Nanobody variants against Listeria Lin2157

A tyrosine on a strand of the Listeria protein Lin2157 marks the site addressed here, offering an aromatic ring for packing and a hydroxyl for hydrogen bonding. The binder is a 117-residue nanobody (VHH). Every structure, and every gain, loss or tie described below, is a computational estimate and not a measurement.

Target sequence: MVKVTYDGVYVLSVKEDVPAAGILHAGDLITEIDGQSFKSSQEFIDYIHSKKVGDTVKIKYKHGNKNEEASIKLTAIDKKGTPGIGITLVDDLEHHHHHH

Starting binder: EVQLVESGGGLVQPGGSLRLSCVGSGRTSSIFMTGWYRQAPGQEPEFLARIVINGYINYADSVKGRFTISRDLAKSTVYLQMDYLKPEDTAVYYCNALDSETLREAWGQGTQVTVSS

Co-folded model of the target and the binder:
Amino acid sequence: MVKVTYDGVYVLSVKEDVPAAGILHAGDLITEIDGQSFKSSQEFIDYIHSKKVGDTVKIKYKHGNKNEEASIKLTAIDKKGTPGIGITLVDDLEHHHHHH
Amino acid sequence: EVQLVESGGGLVQPGGSLRLSCVGSGRTSSIFMTGWYRQAPGQEPEFLARIVINGYINYADSVKGRFTISRDLAKSTVYLQMDYLKPEDTAVYYCNALDSETLREAWGQGTQVTVSS
């Protein structure tokens, strides 16, 4: 197992029918959420799961060499009503998670 | 399926330079990102640099300014230029690639870099 050093979480893909569609793209690097940085994808996921569907989170991210910010409304990402952005993250590939 | 082969390692004096190559073969069109890592005996592997499909490049703080990652898409090759090498850079250097279709990482076999007078 190789220890991975994070500057954030990489977006692998974005669902078509979520508010993040057209805002986030594959290859984007998310660095902050609601003004907080995080040291693992699990911290990012835990923060989102502490919110509710319909809440808005503010993210900072890198798109290529550009620094960007966006507000994204959380939606239900599964039948349990788990709040999420509707993205797949690179770190989730080791744990087979598809959406957050 | 992607196969990776590293090359370019060797023995170099302190202050010297080496360029490592990571040549991909097989289904390289689905590679999402390619990275370089190193491991010295008895130590944890260390991330060095990565290049993402959209061209974003990230470096570990320990090698910023000395190491440069680049790619030649036509040759399916990713490079690591290492300058001002120090004895502490002695390690086996590995490349890896994340395949967006299989969601698995592919690893090369590694290439030894030894920095010694």

Numbering runs sequentially along each chain and follows no antibody scheme. At the start, the binder's Phe32 and Met33 (CDR1) and Arg50, Val52 and Tyr56 (CDR2) surround that tyrosine, the target's Tyr10. Each variant is made from the running best, initially the starting binder. Edited residues always belong to the binder, and the residues they touch to the target.

Variant 1. Met33Leu/Ser100Ala/Arg104Lys alters a CDR1 residue that packs on Tyr10, a CDR3 serine that grazes Leu12, and a CDR3 arginine with no steady contact. With these edits, the binder is predicted to grip the target worse. No reliable pose emerges, so the loss cannot be traced to any one of these fairly conservative changes.

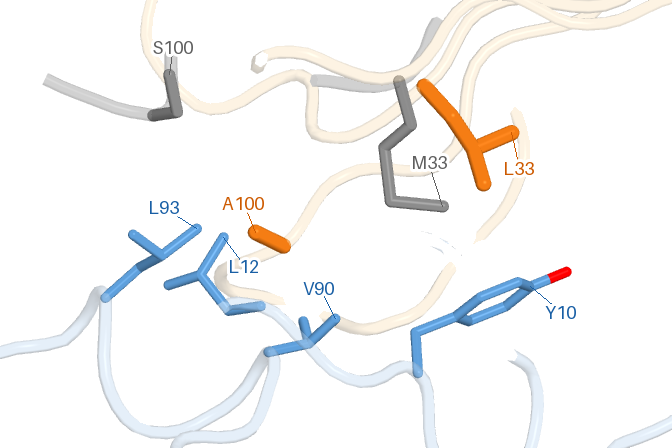
Met33Leu and Ser100Ala near target Tyr10, Leu12, Val90 and Leu93, with old side chains gray, new ones orange and target residues blue. Only one of the repeated predictions is pictured each time, with dashes for its possible hydrogen bonds; the discussion ignores those that don't recur across predictions.

Variant 2. Arg50His replaces the CDR2 arginine that lies against Tyr10. The modelled interface is plausibly as stable as before. In a shifted pose, His50 packs on Tyr6 and Tyr10 and hydrogen-bonds to Tyr10, while binder Glu105 reaches target Met1. A polar ring appears to be a workable substitute beside these tyrosines, but the added contacts bring no clear advantage and the edit is not kept.

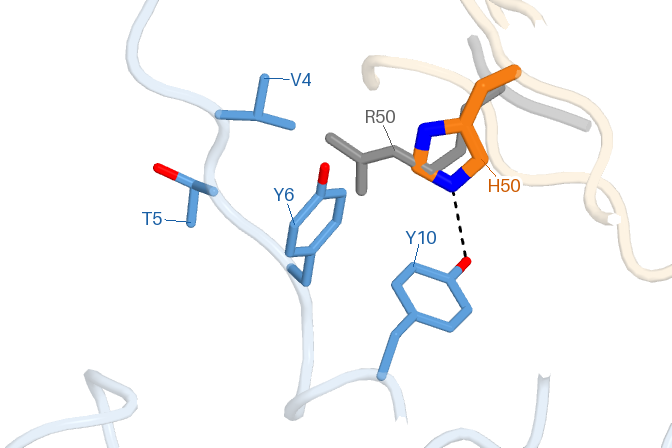
Arg50His beside target Val4, Thr5, Tyr6 and Tyr10.

Variant 3. Asn54Leu removes a CDR2 amide that rests on Gly27 and hydrogen-bonds to its backbone. Versus the running best, the variant is predicted to bind worse, and its placement is uncertain. Leucine is similar in size but cannot form that bond, so it probably leaves the target's exposed backbone without a polar partner.

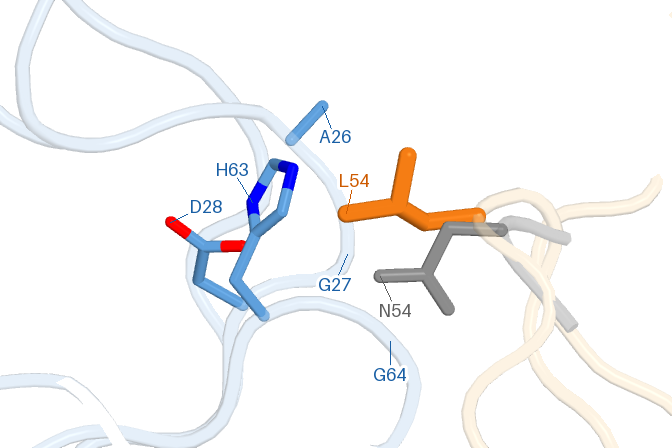
Asn54Leu near target Ala26, Gly27 and Asp28.

Variant 4. Arg50Val/Val52His/Asn58Glu changes three CDR2 residues: Arg50 contacts Tyr10, Val52 contacts Tyr10 and Gly27, and Asn58 hydrogen-bonds to Asp7. The computed grip on the target is far worse, with no dependable pose. Histidine may crowd the space that valine fills, and glutamate may repel Asp7, though neither effect is isolated.

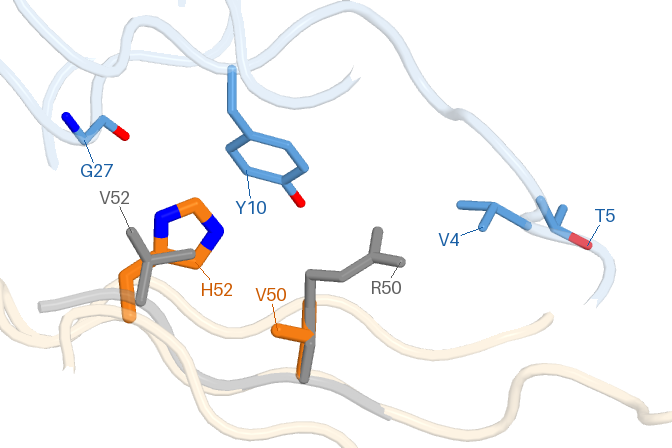
Val52His and Arg50Val, laid onto the earlier design's pose, near target Tyr10 and Gly27.

Variant 5. Phe32Glu/Tyr56Phe/Leu98Val edits Phe32, which lies across Tyr10, Leu12, Ala26, Gly27 and Val90; Tyr56, which touches Tyr10, Leu29 and Lys62; and CDR3 Leu98, which meets Val90. The predicted interface is far less stable, and no convincing complex forms. Placing a carboxylate on a largely nonpolar patch is a likely cost, but the other edits may contribute.

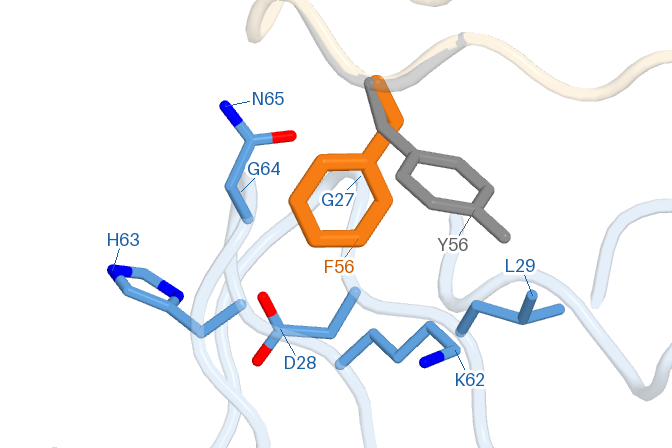
Tyr56Phe, laid onto the earlier design's pose, near target Leu29, Lys62, Gly64 and Asn65.

Variant 6. Tyr59Asp replaces a CDR2 tyrosine that has no lasting contact with the target. Versus the running best, the variant is expected to bind about equally well. Asp59 also stays clear of the target, which probably explains why so large a chemical change matters so little. The edit is not carried forward.

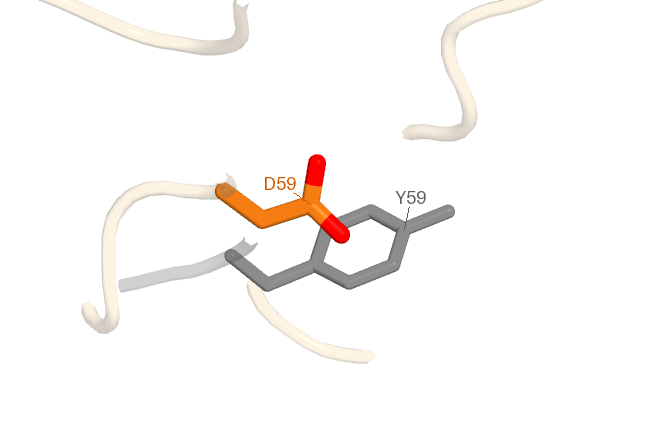
Tyr59Asp, with no target residue close enough to be drawn.

Variant 7. Phe32Trp/Tyr56Arg/Asn58Gly enlarges the ring on the Tyr10–Leu12 patch, exchanges the tyrosine against Leu29 and Lys62, and removes the amide bonded to Asp7. With these edits, the binder is predicted to grip far worse, and its position is unresolved. Tryptophan may be too bulky, and arginine would bring positive charge near Lys62; their separate effects are unknown.

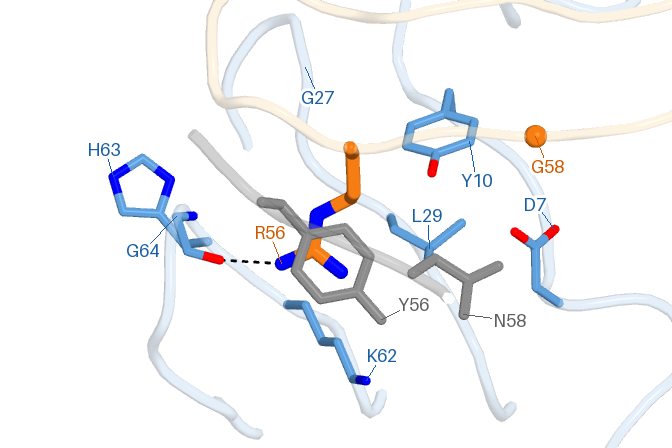
Tyr56Arg and Asn58Gly near target Asp7, Tyr10, Leu29 and Lys62.

Variant 8. Phe32Leu/Tyr56Asn/Leu103Tyr replaces two aromatic residues that touch Tyr10, along with a CDR3 leucine that only brushes Leu12. The interface is plausibly less stable in the prediction, which settles on no firm pose. Leucine at 32 stays nonpolar but may cover less of the patch than a flat ring does, although the three edits cannot be separated.

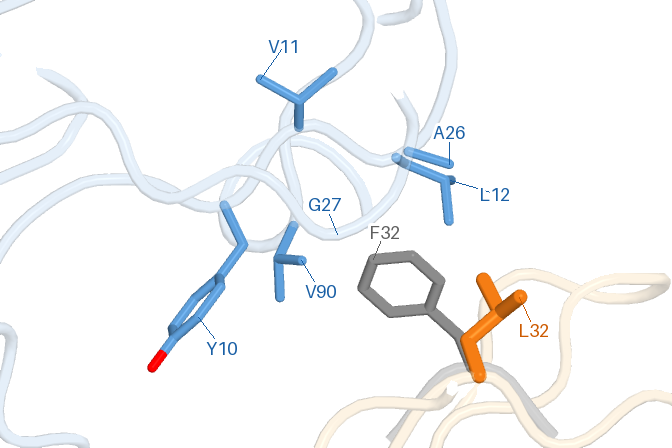
Phe32Leu, laid onto the earlier design's pose, near target Tyr10, Leu12, Ala26, Gly27 and Val90.

Variant 9. Met33Thr alone changes the methionine packed on Tyr10. Versus the running best, predicted binding is far worse, and no trustworthy pose remains. Threonine is shorter, more polar and branched close to the backbone, so it probably cannot supply the nonpolar surface that meets the target's ring.

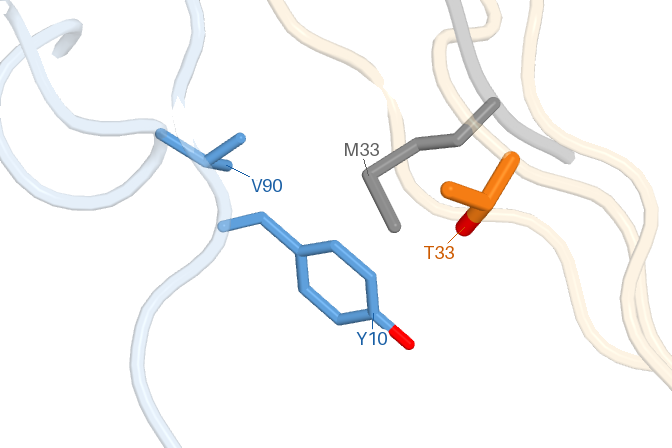
Met33Thr near target Tyr10 and Val90.

Variant 10. Phe32Tyr/Tyr56Arg/Leu98His alters the two residues that contact Val90, at 32 and 98, and the tyrosine beside Leu29 and Lys62. The binder is computed to grip the target far worse and cannot be placed with confidence. All three edits add polarity where the old side chains pack, which may be unfavorable, but none is tested alone.

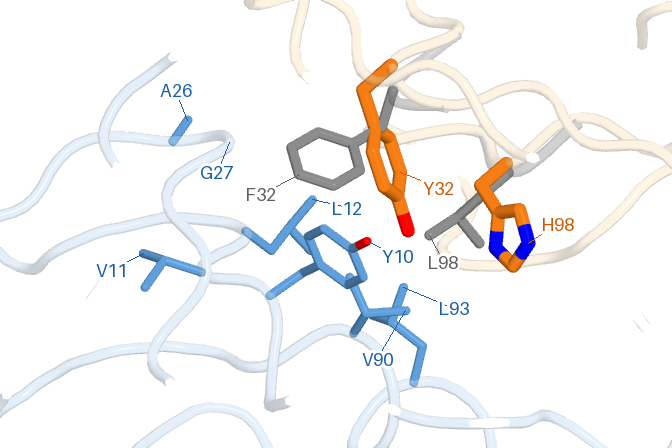
Phe32Tyr and Leu98His, laid onto the earlier design's pose, near target Tyr10, Leu12 and Val90.

Variant 11. Phe32Leu/Arg50Gln/Tyr56Arg replaces three of the side chains that surround Tyr10. The modelled interface is far less stable, again without a credible pose. Disturbing several sides of the ring at once may undo its enclosure. Every variant carrying Arg56 also changes Phe32, so their costs remain entangled.

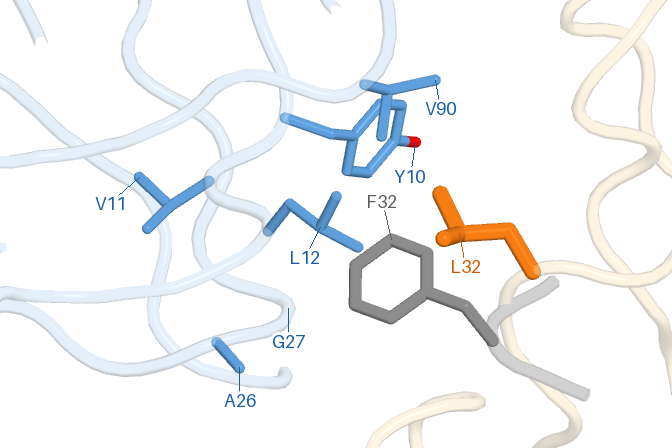
Phe32Leu near target Tyr10, Leu12, Ala26, Gly27 and Val90.

Variant 12. Arg50Tyr/Val52Asn/Ser100Asp changes two CDR2 contacts with Tyr10, of which Val52 also touches Gly27, and the serine at the edge of Leu12. Versus the running best, the variant is predicted to bind far worse, with no well-defined complex. Val52 has now been replaced by a polar residue in two losing variants, which suggests a nonpolar preference without establishing one. The starting binder is still the running best.

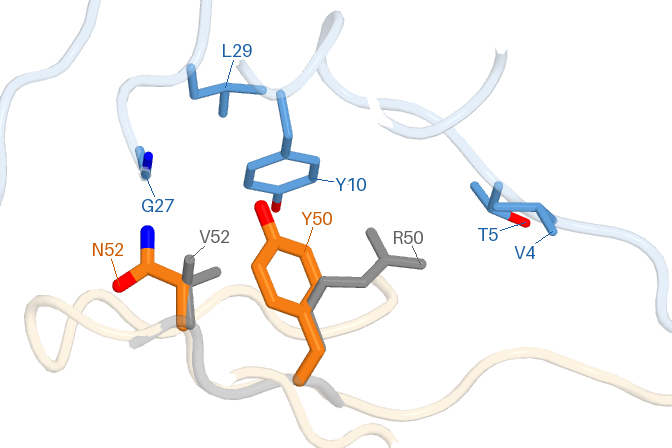
Arg50Tyr and Val52Asn, laid onto the earlier design's pose, near target Tyr10, Gly27 and Leu29.

Variant 13. Tyr56Gly deletes the side chain that packs on Tyr10, Leu29 and Lys62. With this edit, the binder is predicted to grip the target far better. Gly56 itself only skims Gly64 and Asn65, but its neighbors gain hydrogen bonds: the backbone of binder Gly55 to target Asn65, and that of binder Ile57 to target Lys62 and Asn65. Removing the ring probably lets the CDR2 main chain approach this edge of the target, and glycine's flexibility may help. The variant becomes the running best.

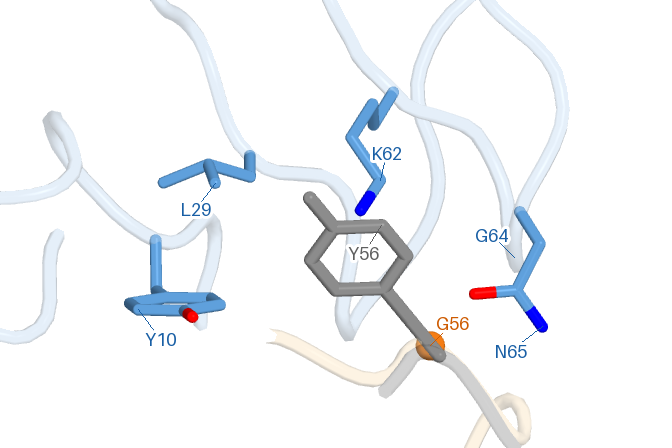
Tyr56Gly near target Tyr10, Leu29, Lys62, Gly64 and Asn65.

Variant 14. Leu98Arg replaces the CDR3 leucine that rests on Val90. The computed interface is plausibly less stable. Arg98 still packs on Val90, which binder Met33 now also touches, but it forms no salt bridge with nearby Asp91 or Asp92. An unpaired charge probably suits valine less well than leucine does, and the edit is dropped.

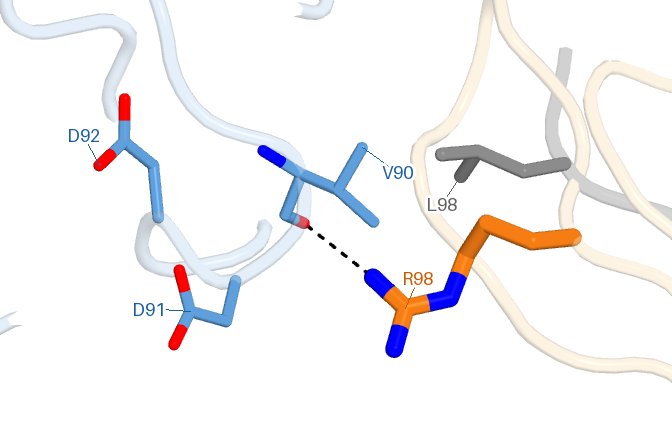
Leu98Arg beside target Val90, Asp91 and Asp92.

Variant 15. Ile57Thr changes the CDR2 residue whose backbone bonds to Lys62 and Asn65. Versus the running best, the variant is expected to bind better. Thr57 retains those bonds and adds a side-chain hydrogen bond to Asn65. Binder Arg50 gains a salt bridge with target Asp92, while binder Gly55 loses its bond to Asn65. Threonine keeps isoleucine's branching and offers a hydroxyl to the target's amide, a likely reason for the gain. The edit joins Tyr56Gly in the running best.

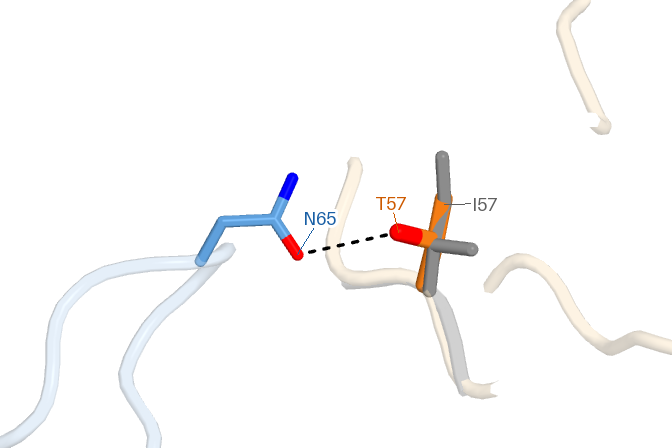
Ile57Thr beside target Asn65.

Variant 16. Gly56Tyr/Ser100Ala/Glu105Gln restores the ring where glycine skims Gly64 and Asn65, trims the serine near Leu12, and neutralizes a CDR3 glutamate lying against His95. The predicted grip is far worse. Tyr56 packs on Leu29, Lys62 and Gly64, Ala100 remains marginal, and Gln105 meets Leu93. Binder Thr57 loses its backbone bond to Lys62, and binder Ile53 leaves target Ala26. Given variant 13, the returning ring is the main suspect, and none of the edits is kept.

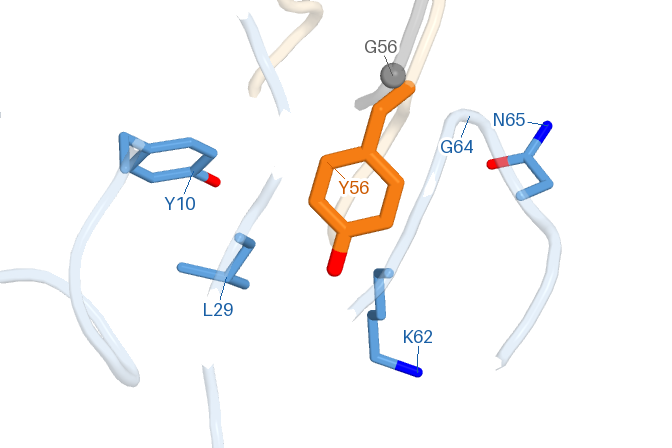
Gly56Tyr near target Tyr10, Leu29, Lys62, Gly64 and Asn65.

Variant 17. Met33Leu/Asn58Ala/Glu105Gln edits the methionine on Tyr10, an asparagine that by now hydrogen-bonds to Tyr10, and the glutamate against His95. The modelled interface is plausibly more stable, and all three edits enter the running best. The pose shifts: Leu33 packs on Tyr6 and Tyr10, Ala58 lightly touches Lys62, and Gln105 packs on Val4 and hydrogen-bonds to Tyr6. Binder Tyr37 reaches target Val4, while binder Ile53 leaves Ala26. Binder Arg50 trades salt bridges with Asp7 and Asp92 for packing on Tyr6 and a hydrogen bond to Tyr10. Closer engagement of the target's N-terminal segment may explain the gain, but no single edit earns the credit; Met33Leu and Glu105Gln each also occur in a losing variant.

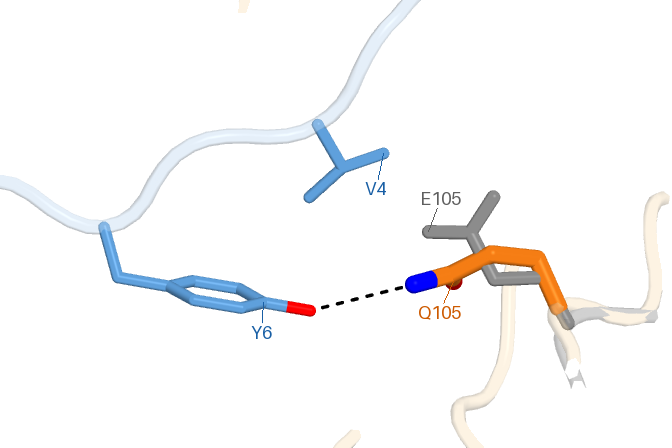
Glu105Gln beside target Val4 and Tyr6, with the old binder laid onto the new pose.

Variant 18. Gly56Tyr, this time alone, replaces the glycine lying just within reach of Gly64 and Asn65. Versus the running best, predicted binding is far worse. Tyr56 packs widely, on Tyr10, Leu29, Lys62, Gly64 and Asn65, yet binder Thr57 again loses its backbone bond to Lys62. Binder Arg50 also exchanges its hydrogen bond to Tyr10 for one to the backbone of Thr5. The ring appears to act as a spacer, obstructing a main-chain contact worth more than its own packing.

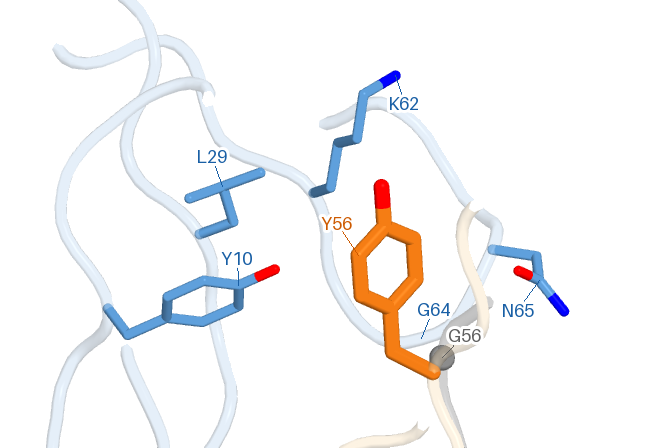
Gly56Tyr among target Tyr10, Leu29, Lys62, Gly64 and Asn65.

The best design overall is variant 17, carrying Met33Leu/Tyr56Gly/Ile57Thr/Asn58Ala/Glu105Gln. It is predicted to bind far better than the starting nanobody, with a confidently modelled interface.

Final binder: EVQLVESGGGLVQPGGSLRLSCVGSGRTSSIFLTGWYRQAPGQEPEFLARIVINGGTAYADSVKGRFTISRDLAKSTVYLQMDYLKPEDTAVYYCNALDSETLRQAWGQGTQVTVSS

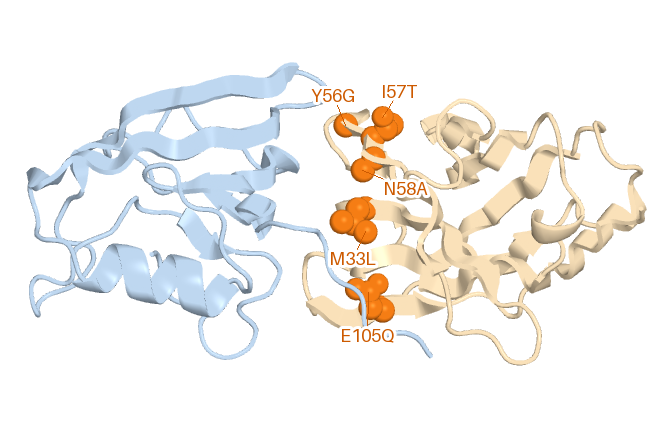
The whole final complex, with the target pale blue, the binder pale orange and side chains that differ from the start as orange spheres.

The predictions favor a binder that encloses target Tyr10 and covers the neighboring Leu12, Gly27 and Val90. This means nonpolar side chains at binder positions 32, 33, 52 and 98: phenylalanine, leucine or methionine, valine and leucine, respectively. The evidence for Phe32 and Val52 comes only from combined edits. Position 50 suits arginine or histidine, each able to pack on the target's tyrosines and hydrogen-bond to Tyr10, and position 54 suits asparagine, which bonds to the Gly27 backbone.

At target Lys62 and Asn65, the predictions favor close main-chain contact, with glycine at binder position 56 and threonine at 57. At the target's N-terminal end, binder Gln105 meets Val4 and Tyr6, and the framework's Tyr37, Pro45, Tyr94 and Trp107 together cover Met1, Val2 and Val4, although these contributions are not isolated. The changes to avoid are a bulky ring at 56, a short polar residue at 33, leucine in place of the amide at 54, and arginine at 98.